The target is a DUF1476 domain-containing protein from Epibacterium ulvae.

Target sequence: MTTFDERETAFENKFAHQQTLLFFALARSNKLLGLWAASILGKPKDAADAYAASLVHEELRTATPGRVLERVAEDLHNSRSMEAVAKKHSQLLADVIEDLYHNPNQRIPNPTALP

Starting nanobody, numbered sequentially along the chain: QVQLVESGGGLVQAGDSLRLSCAASGRTFKKYIIGWFRQALGKEREFVAVIFQNQDFTYYTDSVKGRFTISRDNAKNTVYLQMNSLKPEDTAVYYCARIEYTAGDGDVGIELRYYWGQGTQVTVSS

Predicted starting complex, target first:
Amino acid sequence: MTTFDERETAFENKFAHQQTLLFFALARSNKLLGLWAASILGKPKDAADAYAASLVHEELRTATPGRVLERVAEDLHNSRSMEAVAKKHSQLLADVIEDLYHNPNQRIPNPTALP
Amino acid sequence: QVQLVESGGGLVQAGDSLRLSCAASGRTFKKYIIGWFRQALGKEREFVAVIFQNQDFTYYTDSVKGRFTISRDNAKNTVYLQMNSLKPEDTAVYYCARIEYTAGDGDVGIELRYYWGQGTQVTVSS
Repeated sequence: MTTFDERETAFENKFAHQQTLLFFALARSNKLLGLWAASILGKPKDAADAYAASLVHEELRTATPGRVLERVAEDLHNSRSMEAVAKKHSQLLADVIEDLYHNPNQRIPNPTALP
Repeated sequence: QVQLVESGGGLVQAGDSLRLSCAASGRTFKKYIIGWFRQALGKEREFVAVIFQNQDFTYYTDSVKGRFTISRDNAKNTVYLQMNSLKPEDTAVYYCARIEYTAGDGDVGIELRYYWGQGTQVTVSS
């Protein structure tokens, strides 16, 4: 049985780890969403990479929840609905989280290292 | 509920340094992700820097890299923004915020919530 201080520290470490995991998972899933959308838009590699990177930065920069999904849906206009974009993002996020769960020794990268 | 109070703003000349402080009340400050944002007159609020609790992760917007350093002192429940080599374009109201990441109900989505301080003015004259 752990002491009260050890239990409190374990909760704090678990919370901090979860917050970092969710931050990285969101950043990576936004990048992947951008690459997916760029493919639909027919962007060549350099433009696709730049578009995807811009989505990662926009969520942080604007501090506006849901802004990335809105932007992607607007950019895709008649190619995909907002619902389809949200569903794709949920699938990508689930894939990213699953990958992180099965690779527990992976260092969580600095978000600035993402393109 | 945690309350955030910024301090350390003021009027300085280009090239000067300032240190902003973001002090928090509350017993679990050290577990929070804390960010600095700024809003210049007539512009939207923009991200400046963020610091994580246990990962030594920091992230900066490009325009401040190498000049600004975010740090935390958990014993004092305070996060600092050390601003060096200030430029007139750094003039803004600076806000600290607690950033919380949550998984959405019934799906895999991630939502961000921001809990803002009151802001402190930084003015850099040429």

All structures and outcomes here come from computation, and none has been measured in an experiment.

## Trial 1: I33T

Binder I33, in CDR1, rests against target Q19. Placed in the starting design, which serves as the first template, I33T seems favorable to predicted binding and is kept.

T33 only grazes Q19. Elsewhere, binder F47 gains a backbone hydrogen bond with target R61 and binder Y59 reaches target H57, while binder F57 leaves target I108. The smaller side chain may let the nanobody settle differently.

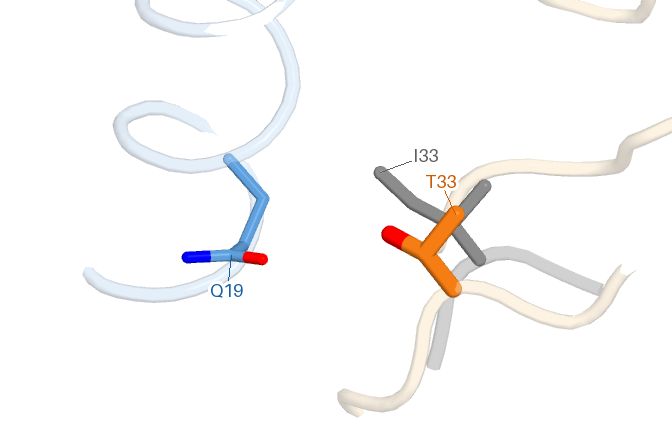
I33T beside target Q19, with the old side chain gray, the new one orange and the target's residues blue. Only one of the repeated predictions is pictured each time, with dashes for its possible hydrogen bonds; the description keeps to bonds found in a majority of the models.

## Trial 2: Y101T/Y114D

In CDR3, Y101 lies against target L22, F23 and L26 and makes a backbone hydrogen bond to Q19. Binder Y114 contacts target A63. Against the template, the pair is predicted to lose heavily and is discarded.

The variant cannot be placed reliably, so its contacts are unknown. Removing two aromatic rings from nonpolar surfaces is a plausible cause.

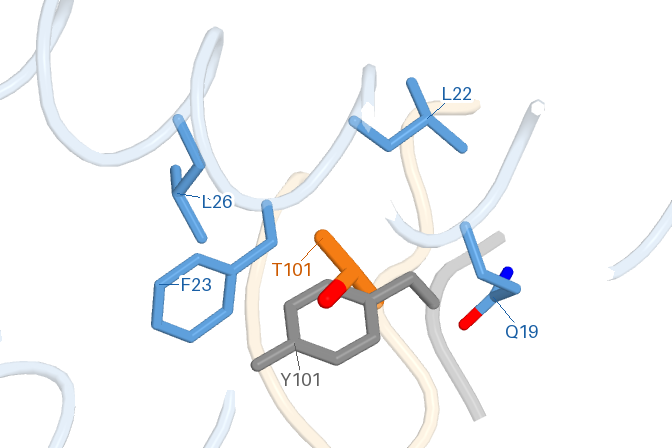
The Y101T site with target Q19, L22, F23 and L26.

## Trial 3: K31R/I99N

K31 in CDR1 contacts target E12, and I99 in CDR3 brushes target Q19 and L60. Following these replacements, the modelled complex is much less stable, and the template stands.

Both new residues keep the old contacts, and binder Y59 adds target T112. The contacts do not explain the loss.

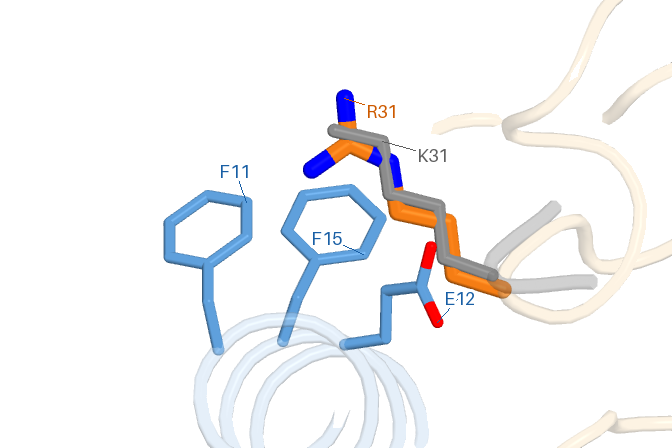
K31R near target F11, E12 and F15.

## Trial 4: G109N

G109 in CDR3 lies just within reach of target L93. With asparagine here, predicted binding is on par with the template, which stays unchanged.

N109 is equally peripheral. The backbone hydrogen bond to target S90 passes from binder D107 to V108, and added packing with target A25 and L60 brings no evident benefit.

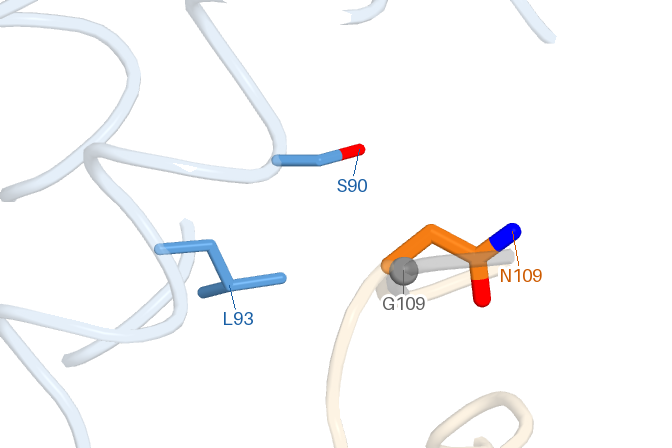
G109N near target S90 and L93.

## Trial 5: I99W

Binder I99, in marginal contact with target Q19 and L60, is now replaced alone. The I99W variant is expected to bind far worse and is set aside.

W99 presses against target L60, but binder D107 loses its hydrogen bond to target S90, and binder I110 loses target L26. The bulky ring probably disturbs the rest of CDR3.

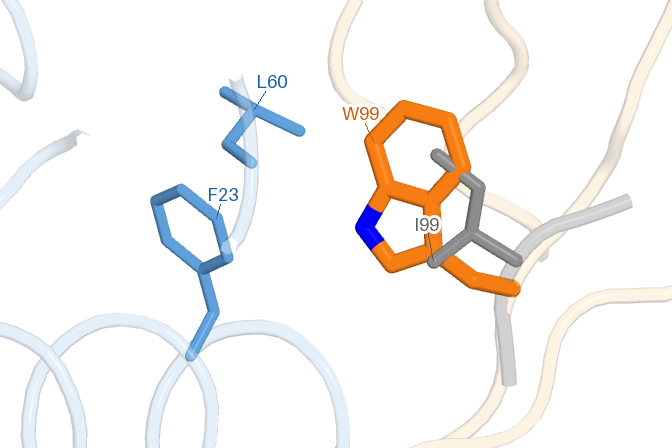
I99W with target F23 and L60.

## Trial 6: K31P/G109Q

Binder K31 touches target E12, while binder G109 skims target L93. In the template, the pair appears favorable to computed binding, and both replacements are carried forward.

P31 contacts target F15 as well as E12, whereas Q109 stays at the margin. Binder N54 reaches target H17, and the bond to target S90 moves to binder V108. That switch brought no gain with G109N, so proline meeting an aromatic ring is an attractive explanation, although K31P is not tested alone.

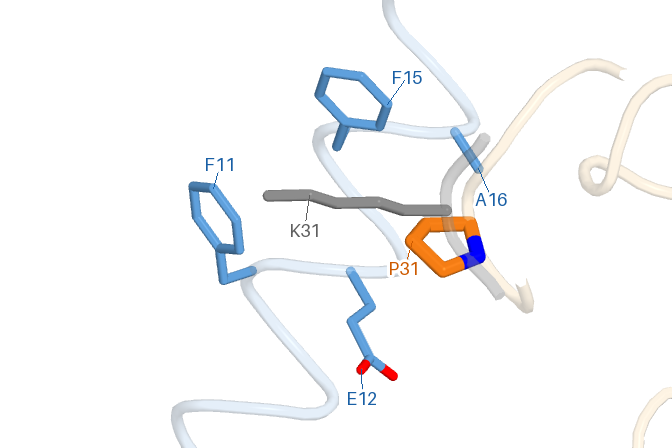
K31P with target F11, E12, F15 and A16.

## Trial 7: F57D/I99R

F57 in CDR2 sits against target F23, F24 and P111, and binder I99 lightly touches target Q19 and L60. The pair loses to the template on predicted binding and is dropped.

D57 contacts only target N110. R99 forms hydrogen bonds to the backbone of target E59 and L60, but binder F47 loses its bond with target R61. The new bonds apparently cannot repay this loss and that of the aromatic packing.

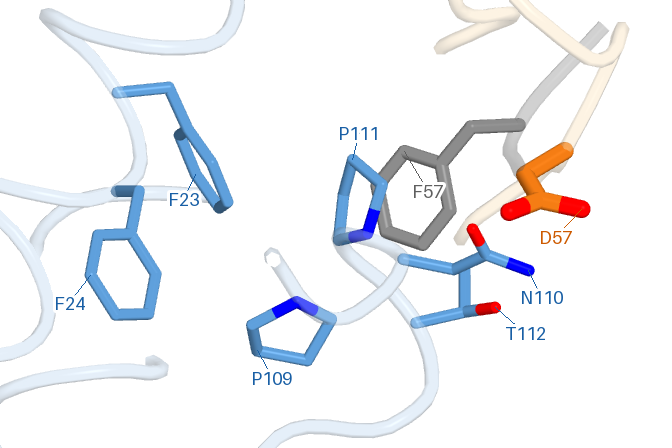
F57D with target F23, F24 and P109 through T112.

## Trial 8: Y32G/N54I

Y32 in CDR1 leans on target F15, and N54 in CDR2 on target A16 and H17. After both are replaced, the complex is predicted to be far less stable, so neither change is kept.

I54 adds target T20 and I108, but G32 makes no lasting contact, and binder P31 also loses target F15. Uncovering that ring, perhaps with a loop loosened by glycine, may outweigh the added packing.

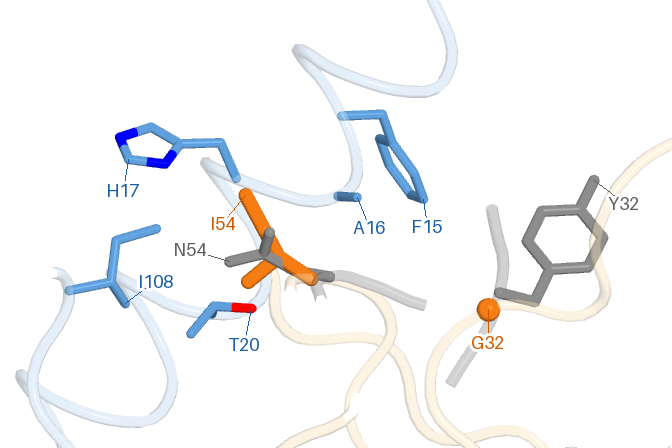
N54I and Y32G with target F15, A16, H17, T20 and I108.

## Trial 9: N54R/F57Q

Binder N54 contacts target A16 and H17, and binder F57 covers target F23, F24 and P111. The variant is modelled as a much looser binder, and the template is retained.

R54 forms a hydrogen bond to target H17, while Q57 touches target N110 and P111 but neither phenylalanine. Both polar replacements of F57 thus abandon the same hydrophobic patch, a likely cost, though each comes with a second change.

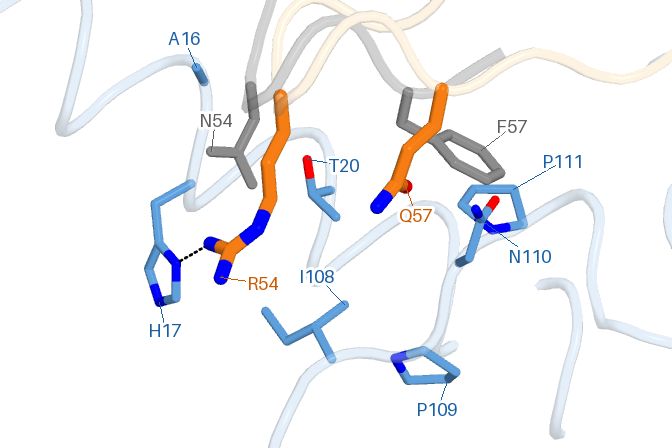
F57Q and N54R with target A16, H17, T20 and I108 through P111.

## Trial 10: Q53P/D107V

Q53 in CDR2 meets target A16, and D107 in CDR3 grazes target S90. This variant is predicted to bind worse and is not adopted.

P53 retains target A16 and V107 finds target I97, but binder F52, N54 and F57 lose target Q19, H17 and F24, respectively. Proline may constrain CDR2 in a less suitable shape.

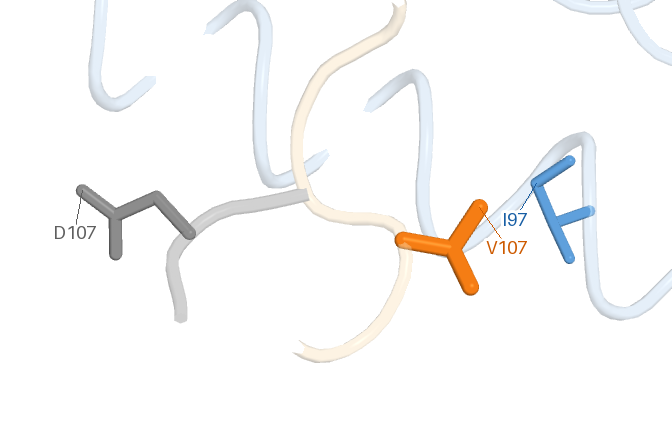
D107V beside target I97, with the old binder laid onto the new pose.

## Trial 11: F52N/R98Y

F52 in CDR2 lies across target Q19, T20 and F23, whereas R98 in CDR3 has no consistent target contact. The pair seems strongly unfavorable to predicted binding, and the template stands.

N52 only skims target A16 and T20, and Y98 finds no steady partner. The nanobody shifts, losing the framework contact of F37 with target A63 and the bond of F47 with target R61. Lost hydrophobic packing or altered support for CDR3 could be responsible.

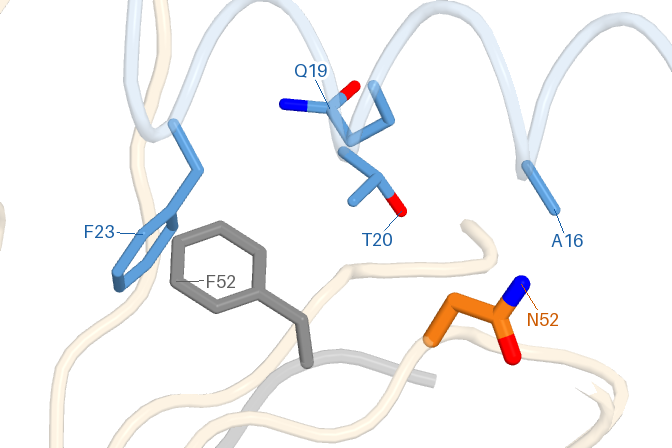
F52N with target A16, Q19, T20 and F23.

## Trial 12: T33D/Y59I

Binder T33 brushes target Q19, and Y59 in CDR2 contacts target F23, H57, L60 and P111. The pair is expected to lose to the template by a wide margin and is discarded.

No dependable model of the complex emerges. Isoleucine may fail to span the tyrosine's surface, and aspartate may bring an unpaired charge into the interface.

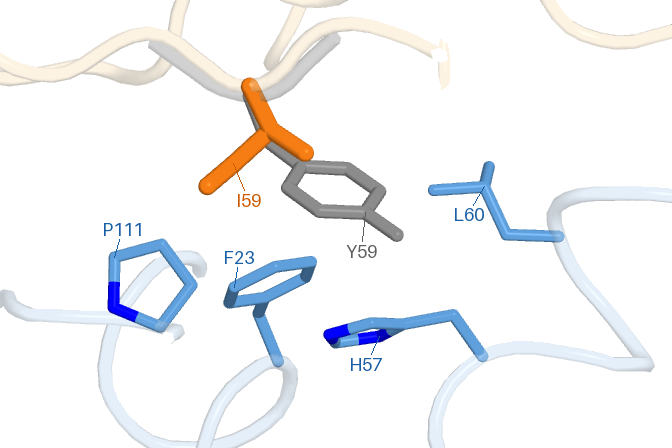
Y59I with target F23, H57, L60 and P111, the variant laid onto the template's pose.

## Trial 13: Q109R

Binder Q109 makes only glancing contact with target L93. Following Q109R, the modelled complex is about equally stable, and glutamine stays.

The contacts are unchanged. Together with G109N, this suggests that the side chain at this position contributes little.

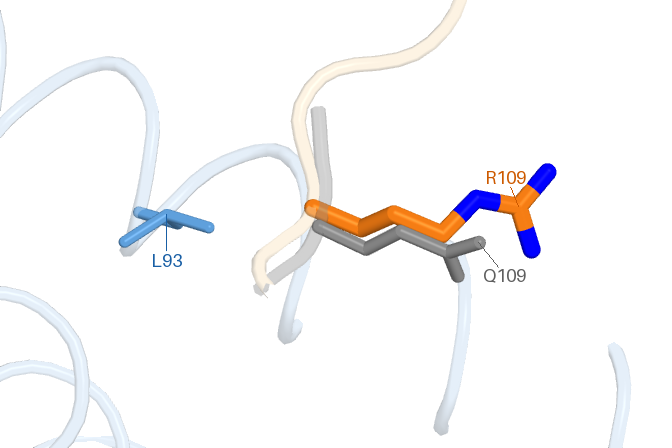
Q109R beside target L93.

## Trial 14: F52L/A103L

Binder F52 rests on target Q19, T20 and F23, and A103 in CDR3 just reaches target L22. The variant is predicted to bind more tightly and becomes the template.

L52 keeps target T20 and F23 and exchanges Q19 for F24, while L103 reaches target I97. Binder V50 gains target F23, and binder N54 loses target H17. Unlike asparagine, leucine keeps position 52 nonpolar. Either new leucine, or both, may supply the gain through hydrophobic packing.

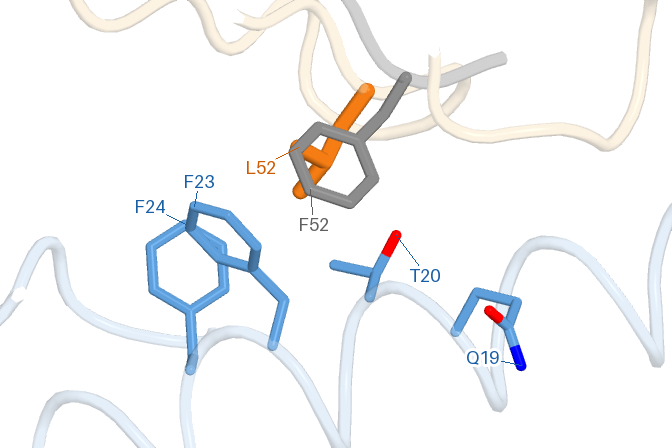
F52L with target Q19, T20, F23 and F24.

## Trial 15: V108I/L112V

In CDR3, V108 contacts target L93 and A94 and bonds through its backbone to S90. Binder L112 lightly touches target L26, E59 and L60. The variant is expected to bind better, and both replacements are kept.

Binder I108 preserves the valine's contacts, V112 settles against target E59, and binder Y114 gains target P65, although binder V50 loses target F23. These modest changes in size probably refine the fit of CDR3.

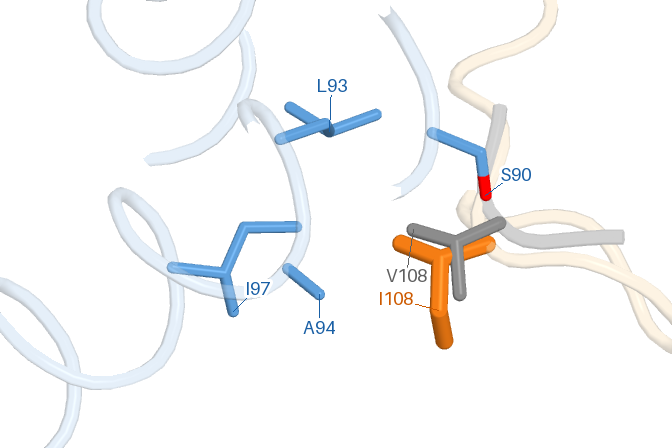
V108I with target S90, L93, A94 and I97.

## The resulting design

The best design carries K31P/I33T/F52L/A103L/V108I/G109Q/L112V. Its predicted binding is far better than that of the start, and its interface is modelled with confidence.

Final sequence: QVQLVESGGGLVQAGDSLRLSCAASGRTFKPYTIGWFRQALGKEREFVAVILQNQDFTYYTDSVKGRFTISRDNAKNTVYLQMNSLKPEDTAVYYCARIEYTLGDGDIQIEVRYYWGQGTQVTVSS

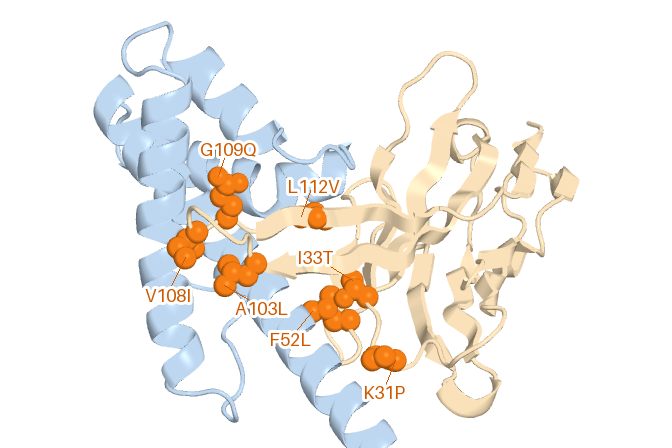
The final complex, with the target pale blue, the binder pale orange and side chains that differ from the start as orange spheres.

The predictions favor nonpolar coverage of the target's helices. Binder P31 and Y32 cover target F15, binder L52 and F57 cover target F23 and F24, and binder Y101 and I110 share the surface around target L22. Aliphatic side chains at binder 103 and 108 extend the interface to target L93, A94 and I97. Aromatic binder residues F37, F47, Y59, Y114 and W116 line the target from H57 to P65, and backbone hydrogen bonds join binder 47, 101 and 108 to target R61, Q19 and S90, respectively.

On the binder, the predictions also favor threonine at 33, isoleucine at 99 and, alongside I108, valine at 112, while position 109 is tolerant. They disfavor tryptophan at 99. On the less certain evidence of paired replacements, they also argue against polar residues at 52, 57 or 99, proline at 53, and removing the tyrosines at 32, 59, 101 or 114. A new hydrogen bond is unlikely to help if established hydrophobic packing is lost along with it.